User: The target is an ankyrin repeat domain-containing protein from Parelaphostrongylus tenuis.

Target sequence: MTASDLKTQPLRKAAFFNDVQSIAQLIEAGRSLYEQDMHGNTAFLISTMLGHREATALLLAHNAPVKVKNCDGWNPLIEAVSYGDRQIMTEVLRKLKTQSRMGPS

Starting binder: NKGKGLSDIAIEKVLTRFEKFLADKPEDRKIYRKGRKLKVLGGPPSAADEKVVTKFLKELEKAIDEALEELDKAEADQ

Folding the sequences together gives this model.
Amino acid sequence: MTASDLKTQPLRKAAFFNDVQSIAQLIEAGRSLYEQDMHGNTAFLISTMLGHREATALLLAHNAPVKVKNCDGWNPLIEAVSYGDRQIMTEVLRKLKTQSRMGPS
Amino acid sequence: NKGKGLSDIAIEKVLTRFEKFLADKPEDRKIYRKGRKLKVLGGPPSAADEKVVTKFLKELEKAIDEALEELDKAEADQ
């Protein structure tokens, strides 16, 4: 993720820096959790890749997309499992059964 | 199991499989996590690390696919 991506992508920027207050405010303001950067990363994928537990938990609580892959085929479940937090993995698994993919394909 | 209770039992089995997968590959997992963080920060991992990242990702995808099939089967048997 480049500095340019961070400037135009406030929800992903907040996830990058583990800024849970900004994440909550942006979600309240109607920012989509399905927004993807030029590499296909969502805010949730970024927070799991960086190991940001608080940002990851908050995004999950707001039904962050758990099936959206980036351009390399990586997705939040893959990263949550690699991180190894039982609670995060449990919540991702539960949401896999209820979520539909949304946004541009 | 009925409703959410069945999902909890099946999920516990899947989590145990994930934890076993991770325990079998502790060094590869560390290199994978490092390489993933570097990619988000805009830098490439080393060529050697990239090979480990790619291999670990393929193995992890397979383990996840198998575990998800097991979860779907357990829920379908209700």

Advisor: All structures and outcomes here are computed, with binding judged from modelled interfaces rather than measured.

User: The first trial makes the binder replacements K39→H and L60→K. K39 forms a salt bridge with target D72 and rests on W74, while L60 lies against target I78, V81 and S82. What happens?

Advisor: The pair is predicted to destabilize the complex severely, and no reliable pose emerges. Losing a salt bridge and pushing a charge into a largely nonpolar patch could both contribute.

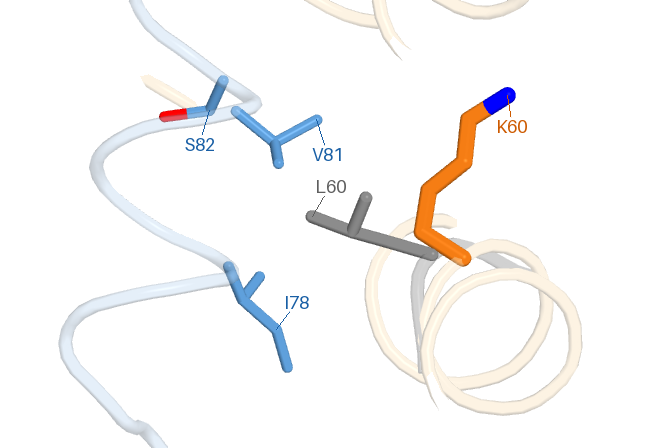
L60→K beside target I78, V81 and S82, with the old side chain gray, the new one orange and target residues blue. Here and below, any dashes link polar atoms that lie close in one sampled model; some don't hold up in repeat predictions, and the text doesn't count them.

User: What about R33→Q with L60→M? Binder R33 pairs with target E79, hydrogen-bonds to S82 and the T48 and M49 backbone, and leans on Y83.

Advisor: Predicted binding is unchanged. Q33 holds only a bond to the S82 backbone, and M60 covers I78 and S82. Binder R36 gains bonds to target M49 and Y83, perhaps compensating.

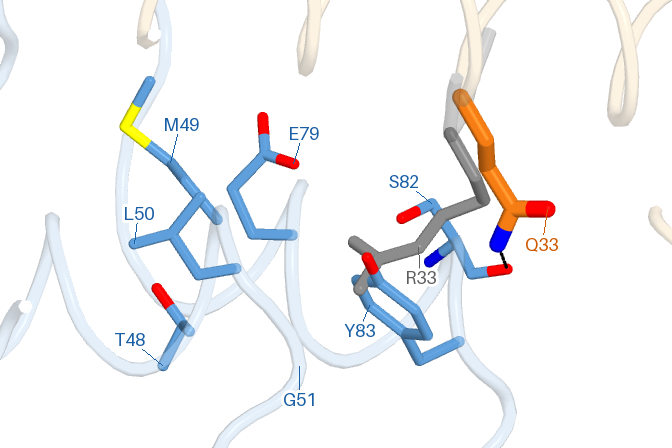
R33→Q near target M49, E79, S82 and Y83.

User: And L60→V with D8→E, where binder D8 forms a salt bridge with target R94?

Advisor: This is inferior by the score. E8 preserves the bridge, but V60 no longer reaches S82, so valine may be too short here.

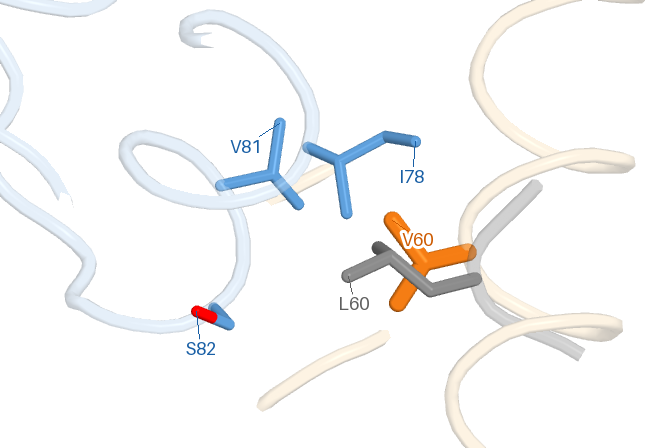
L60→V against target I78, V81 and S82.

User: Next are R33→H and F18→Y. F18, in the binder's first helix, contacts target V81, M89 and L93.

Advisor: Predicted binding is sharply reduced, with no dependable pose. Burying a hydroxyl among nonpolar residues could be costly, though histidine may share the blame.

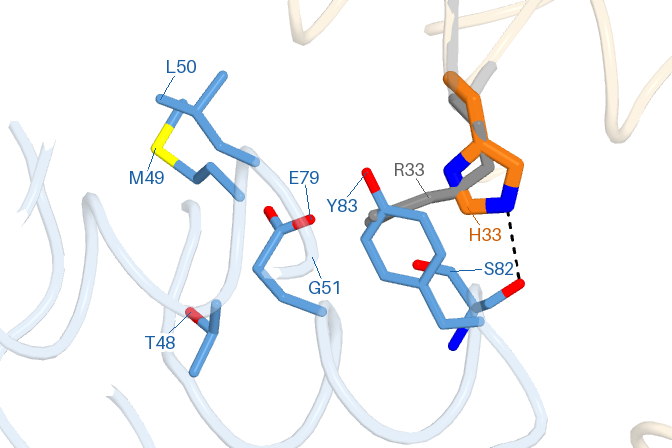
R33→H near target M49, E79, S82 and Y83.

User: How do I11→R and R29→L fare? Binder I11 sits on target T90 and R94, and R29 bonds to the backbone of target S82 and Y83.

Advisor: They are predicted to be highly damaging, leaving the pose uncertain. Arginine might repel R94, and a leucine side chain cannot donate hydrogen bonds.

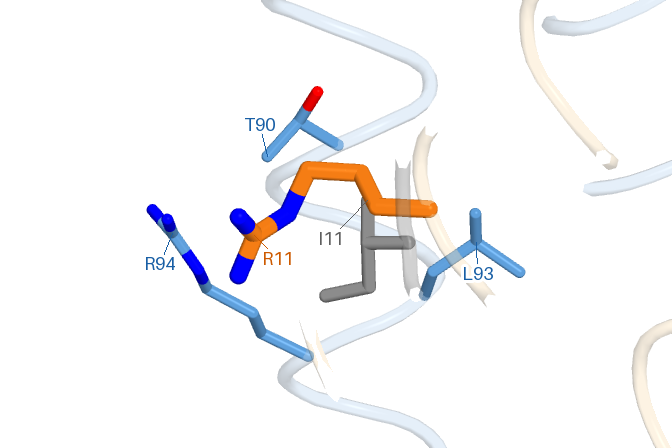
I11→R, laid onto the earlier pose, near target T90, L93 and R94.

User: What of L15→K and L57→N? Binder L15 touches target R86 and M89, and L57 touches target W74 and I78.

Advisor: Predicted binding is reduced. K15 bonds to T90 but brings its positive charge close to R86, while N57 only grazes its neighbours. Repulsion and lost nonpolar contact are both plausible causes.

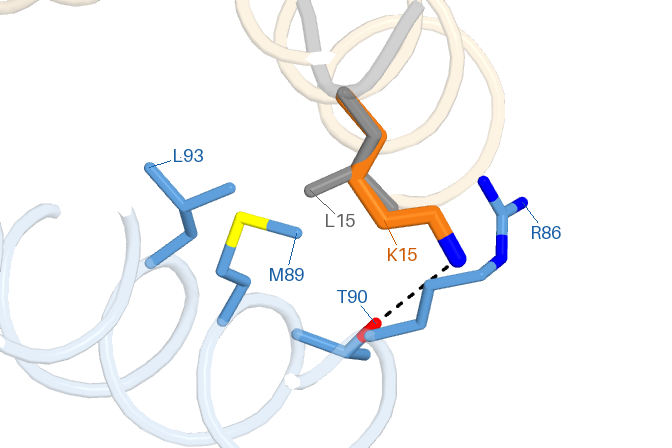
L15→K among target R86, M89, T90 and L93.

User: Suppose I11→Q, at target T90 and R94, accompanies L60→F, at the I78 patch?

Advisor: That is far inferior by the score. Q11 makes little contact, F60 misses S82, and binder I64 loses target V81. A polar residue at 11 and a bulky ring at 60 may each fit poorly.

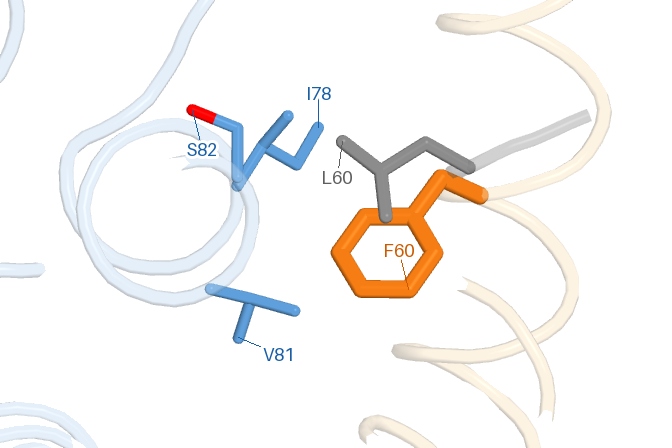
L60→F against target I78, V81 and S82.

User: E12→Y and E75→W replace binder residues that form salt bridges with target R86 and K97, respectively. What follows?

Advisor: Both together are predicted to be tolerated. Y12 hardly meets R86, and W75 lies along K97. These bridges seem dispensable, although the starting design remains the current lead.

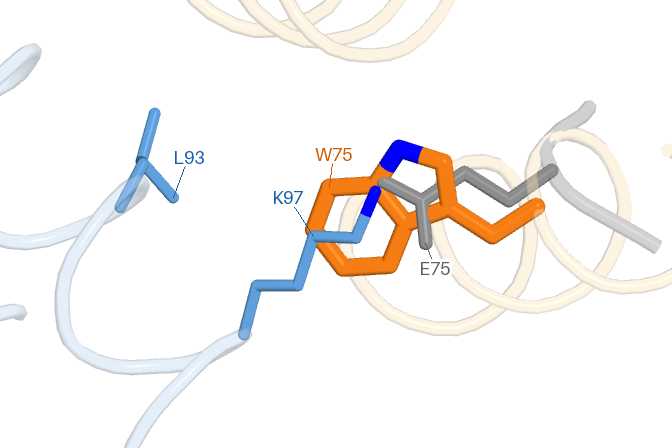
E75→W near target L93 and K97.

User: Now L15→V, at target R86 and M89, comes with I64→V. I64, in the binder's third helix, contacts target L77, I78 and V81.

Advisor: The pair is predicted to stabilize the complex and becomes the current lead. V15 adds contact with T90, V64 retains L77 and I78, and binder T16 gains a hydrogen bond to R86. Smaller nonpolar side chains may let the helices settle more comfortably.

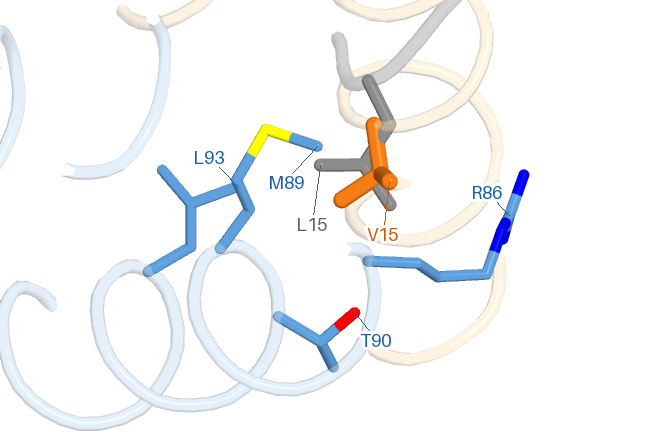
L15→V among target R86, M89, T90 and L93.

User: On that design, what do V40→L and V53→I do? V40, in the binder's second helix, touches target F16, M49 and L50, while V53 has no stable contact.

Advisor: Predicted binding is improved, and both carry forward. L40 also reaches I46, while I53 stays off the target. Better filling of this hydrophobic pocket probably helps, even though binder R33 loses its bridge to E79.

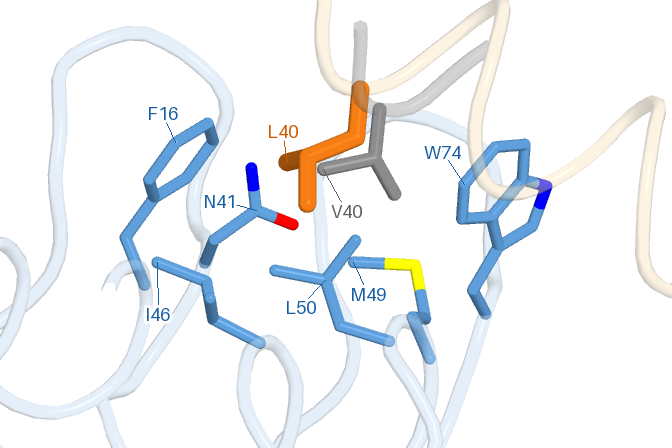
V40→L near target F16, I46, M49 and L50.

User: What about R33→Y with D72→W? R33 now bonds to target M49 and S82 and rests on Y83, and the binder's D72 pairs with target K97.

Advisor: The variant is inferior by the score. Y33 only leans on Y83, and W72 meets target S100 instead of K97. Packing apparently fails to repay the lost polar interactions.

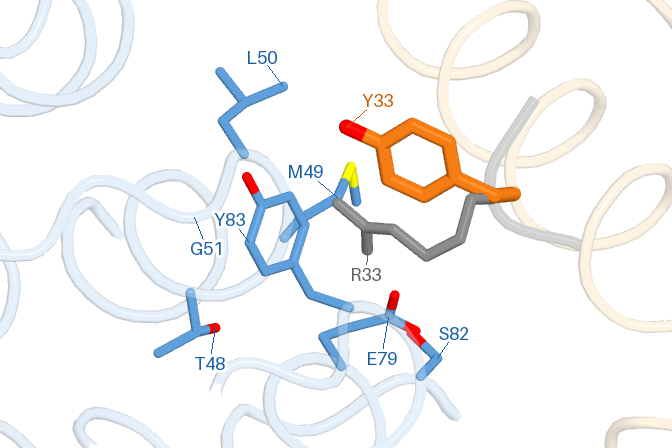
R33→Y near target M49, S82 and Y83.

User: Next come S7→I and L41→A. Binder S7 has no lasting contact, and L41 rests on target F16.

Advisor: They are predicted to be advantageous and join the current lead. I7 lies against target K97, presumably along its hydrocarbon stem, while A41 leaves F16. The new contact may explain the gain, but neither replacement appears alone.

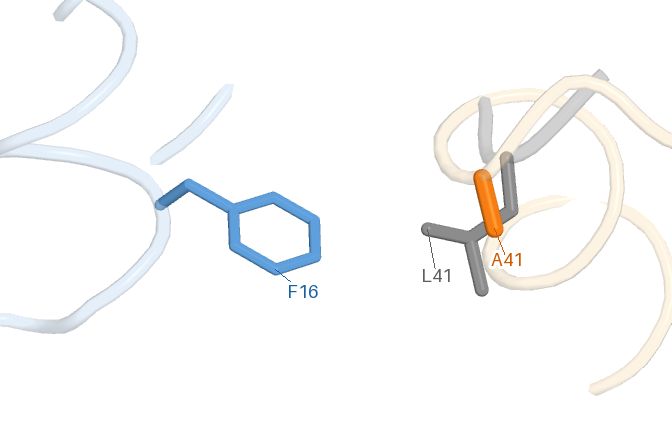
L41→A beside target F16.

User: And G3→L with Y32→F? G3 sits in a binder loop without persistent contacts, and Y32 bonds to target E79 and touches S82.

Advisor: Predicted binding is unchanged, so the current lead stays. L3 finds no partner, and F32 keeps only S82, suggesting the hydroxyl's bond matters little.

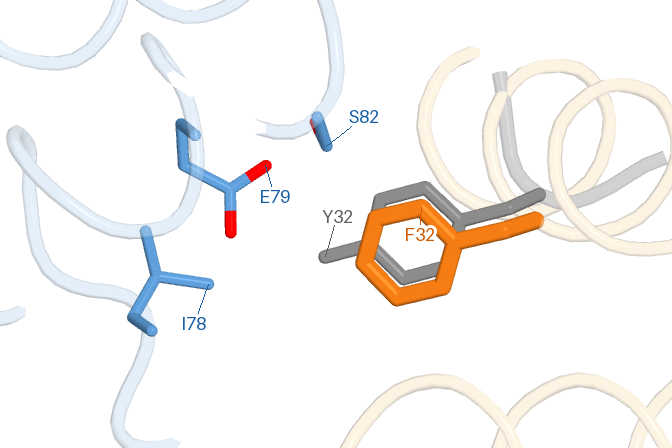
Y32→F near target I78, E79 and S82.

User: How does R33→H, at target M49, S82 and Y83, fare with L57→H? Binder L57 now just brushes target I78.

Advisor: This is predicted to be tolerated, without displacing the current lead. H33 bonds to S82 and rests on Y83, and H57 meets I78, perhaps offsetting binder K39's lost salt bridge. Histidine can fit at 33, which casts more suspicion on F18→Y in its earlier pairing.

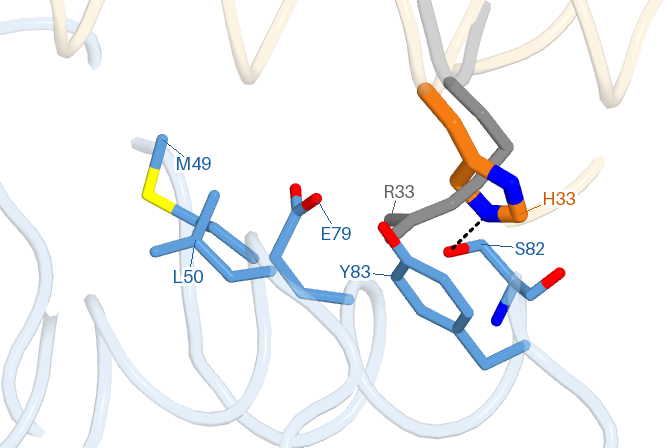
R33→H near target M49, S82 and Y83.

User: What if the same R33→H comes with E59→F, where binder E59 has no regular target contact?

Advisor: Predicted binding is reduced. H33 makes the same contacts, K39 again loses its bridge, and F59 finds no partner. The contacts do not explain the difference.

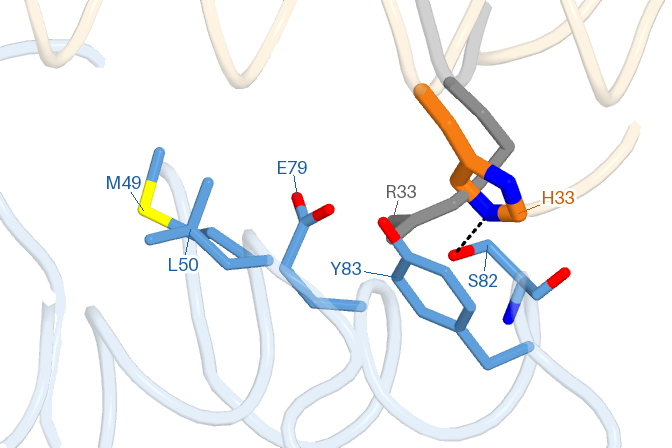
R33→H beside target E79, S82 and Y83.

User: What about E12→Q and L40→I? In the current lead, E12 scarcely touches target R86, and L40 nestles among target I46, M49, L50 and W74.

Advisor: They are predicted to destabilize the complex greatly. The pose shifts, and although Q12 bonds to R86, I40 loses steady contact. Isoleucine, branching nearer the backbone, may fit the pocket less well than leucine.

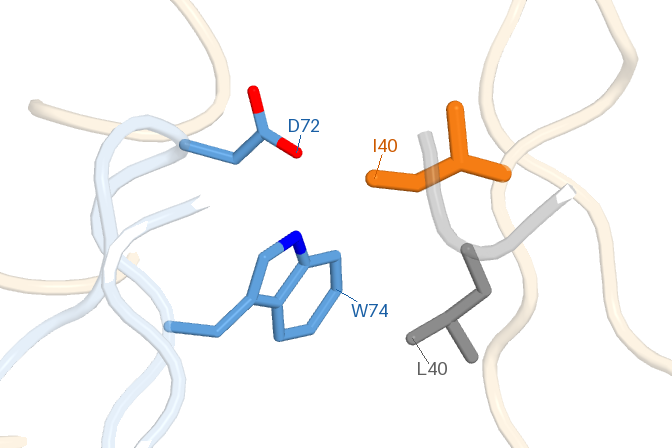
L40→I near target D72 and W74, with the old binder laid onto the new pose.

User: And L40→M in that pocket, with L68→F? Binder L68 contacts target L77.

Advisor: This is inferior by the score. F68 adds target L96, but M40 keeps only M49 and L50, and binder E61 loses target I78. Poorer pocket filling is a likely contributor.

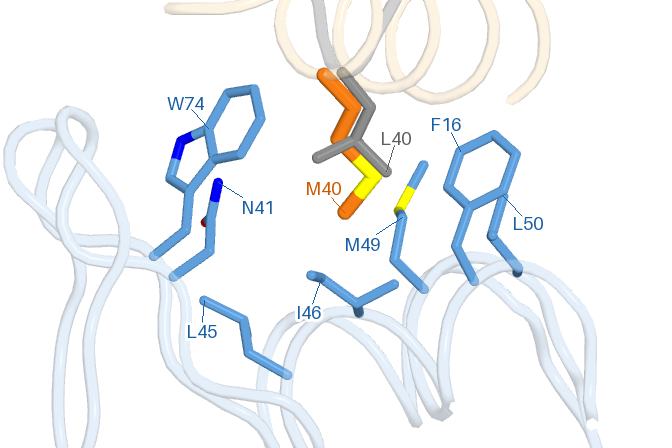
L40→M near target I46, M49, L50 and W74.

User: Which design is best overall, and what does this target want?

Advisor: The best carries S7→I, L15→V, V40→L, L41→A, V53→I and I64→V. It is far superior to the start by the score, with a confidently predicted interface.

Final binder: NKGKGLIDIAIEKVVTRFEKFLADKPEDRKIYRKGRKLKLAGGPPSAADEKVITKFLKELEKAVDEALEELDKAEADQ

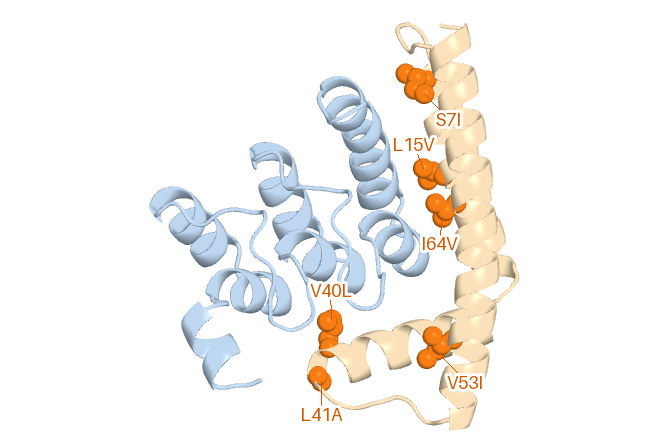
The final complex, with the target pale blue, the binder pale orange and side chains that differ from the start as orange spheres.

The predictions favor well-fitted nonpolar side chains, though paired replacements leave individual credit uncertain. On the binder's first helix, I7 meets target K97, and I11, V15 and F18 cover the surface around target M89, T90 and L93. On the second, leucine suits position 40, among target I46, M49, L50 and W74. On the third, position 60 takes leucine or methionine and 64 takes valine, against target I78 and its neighbours.

Around these, the predictions favor hydrogen-bond donors at binder 29 and 33, facing target S82 and Y83. The best design also keeps binder D8, E19 and D72 opposite target R94, R86 and K97, and binder R36 and K39 opposite target E79 and D72.

They argue against positive charges at binder 11, 15 and 60, polar groups at 11 and 18, tyrosine at 33, valine or phenylalanine at 60, and isoleucine or methionine in place of L40.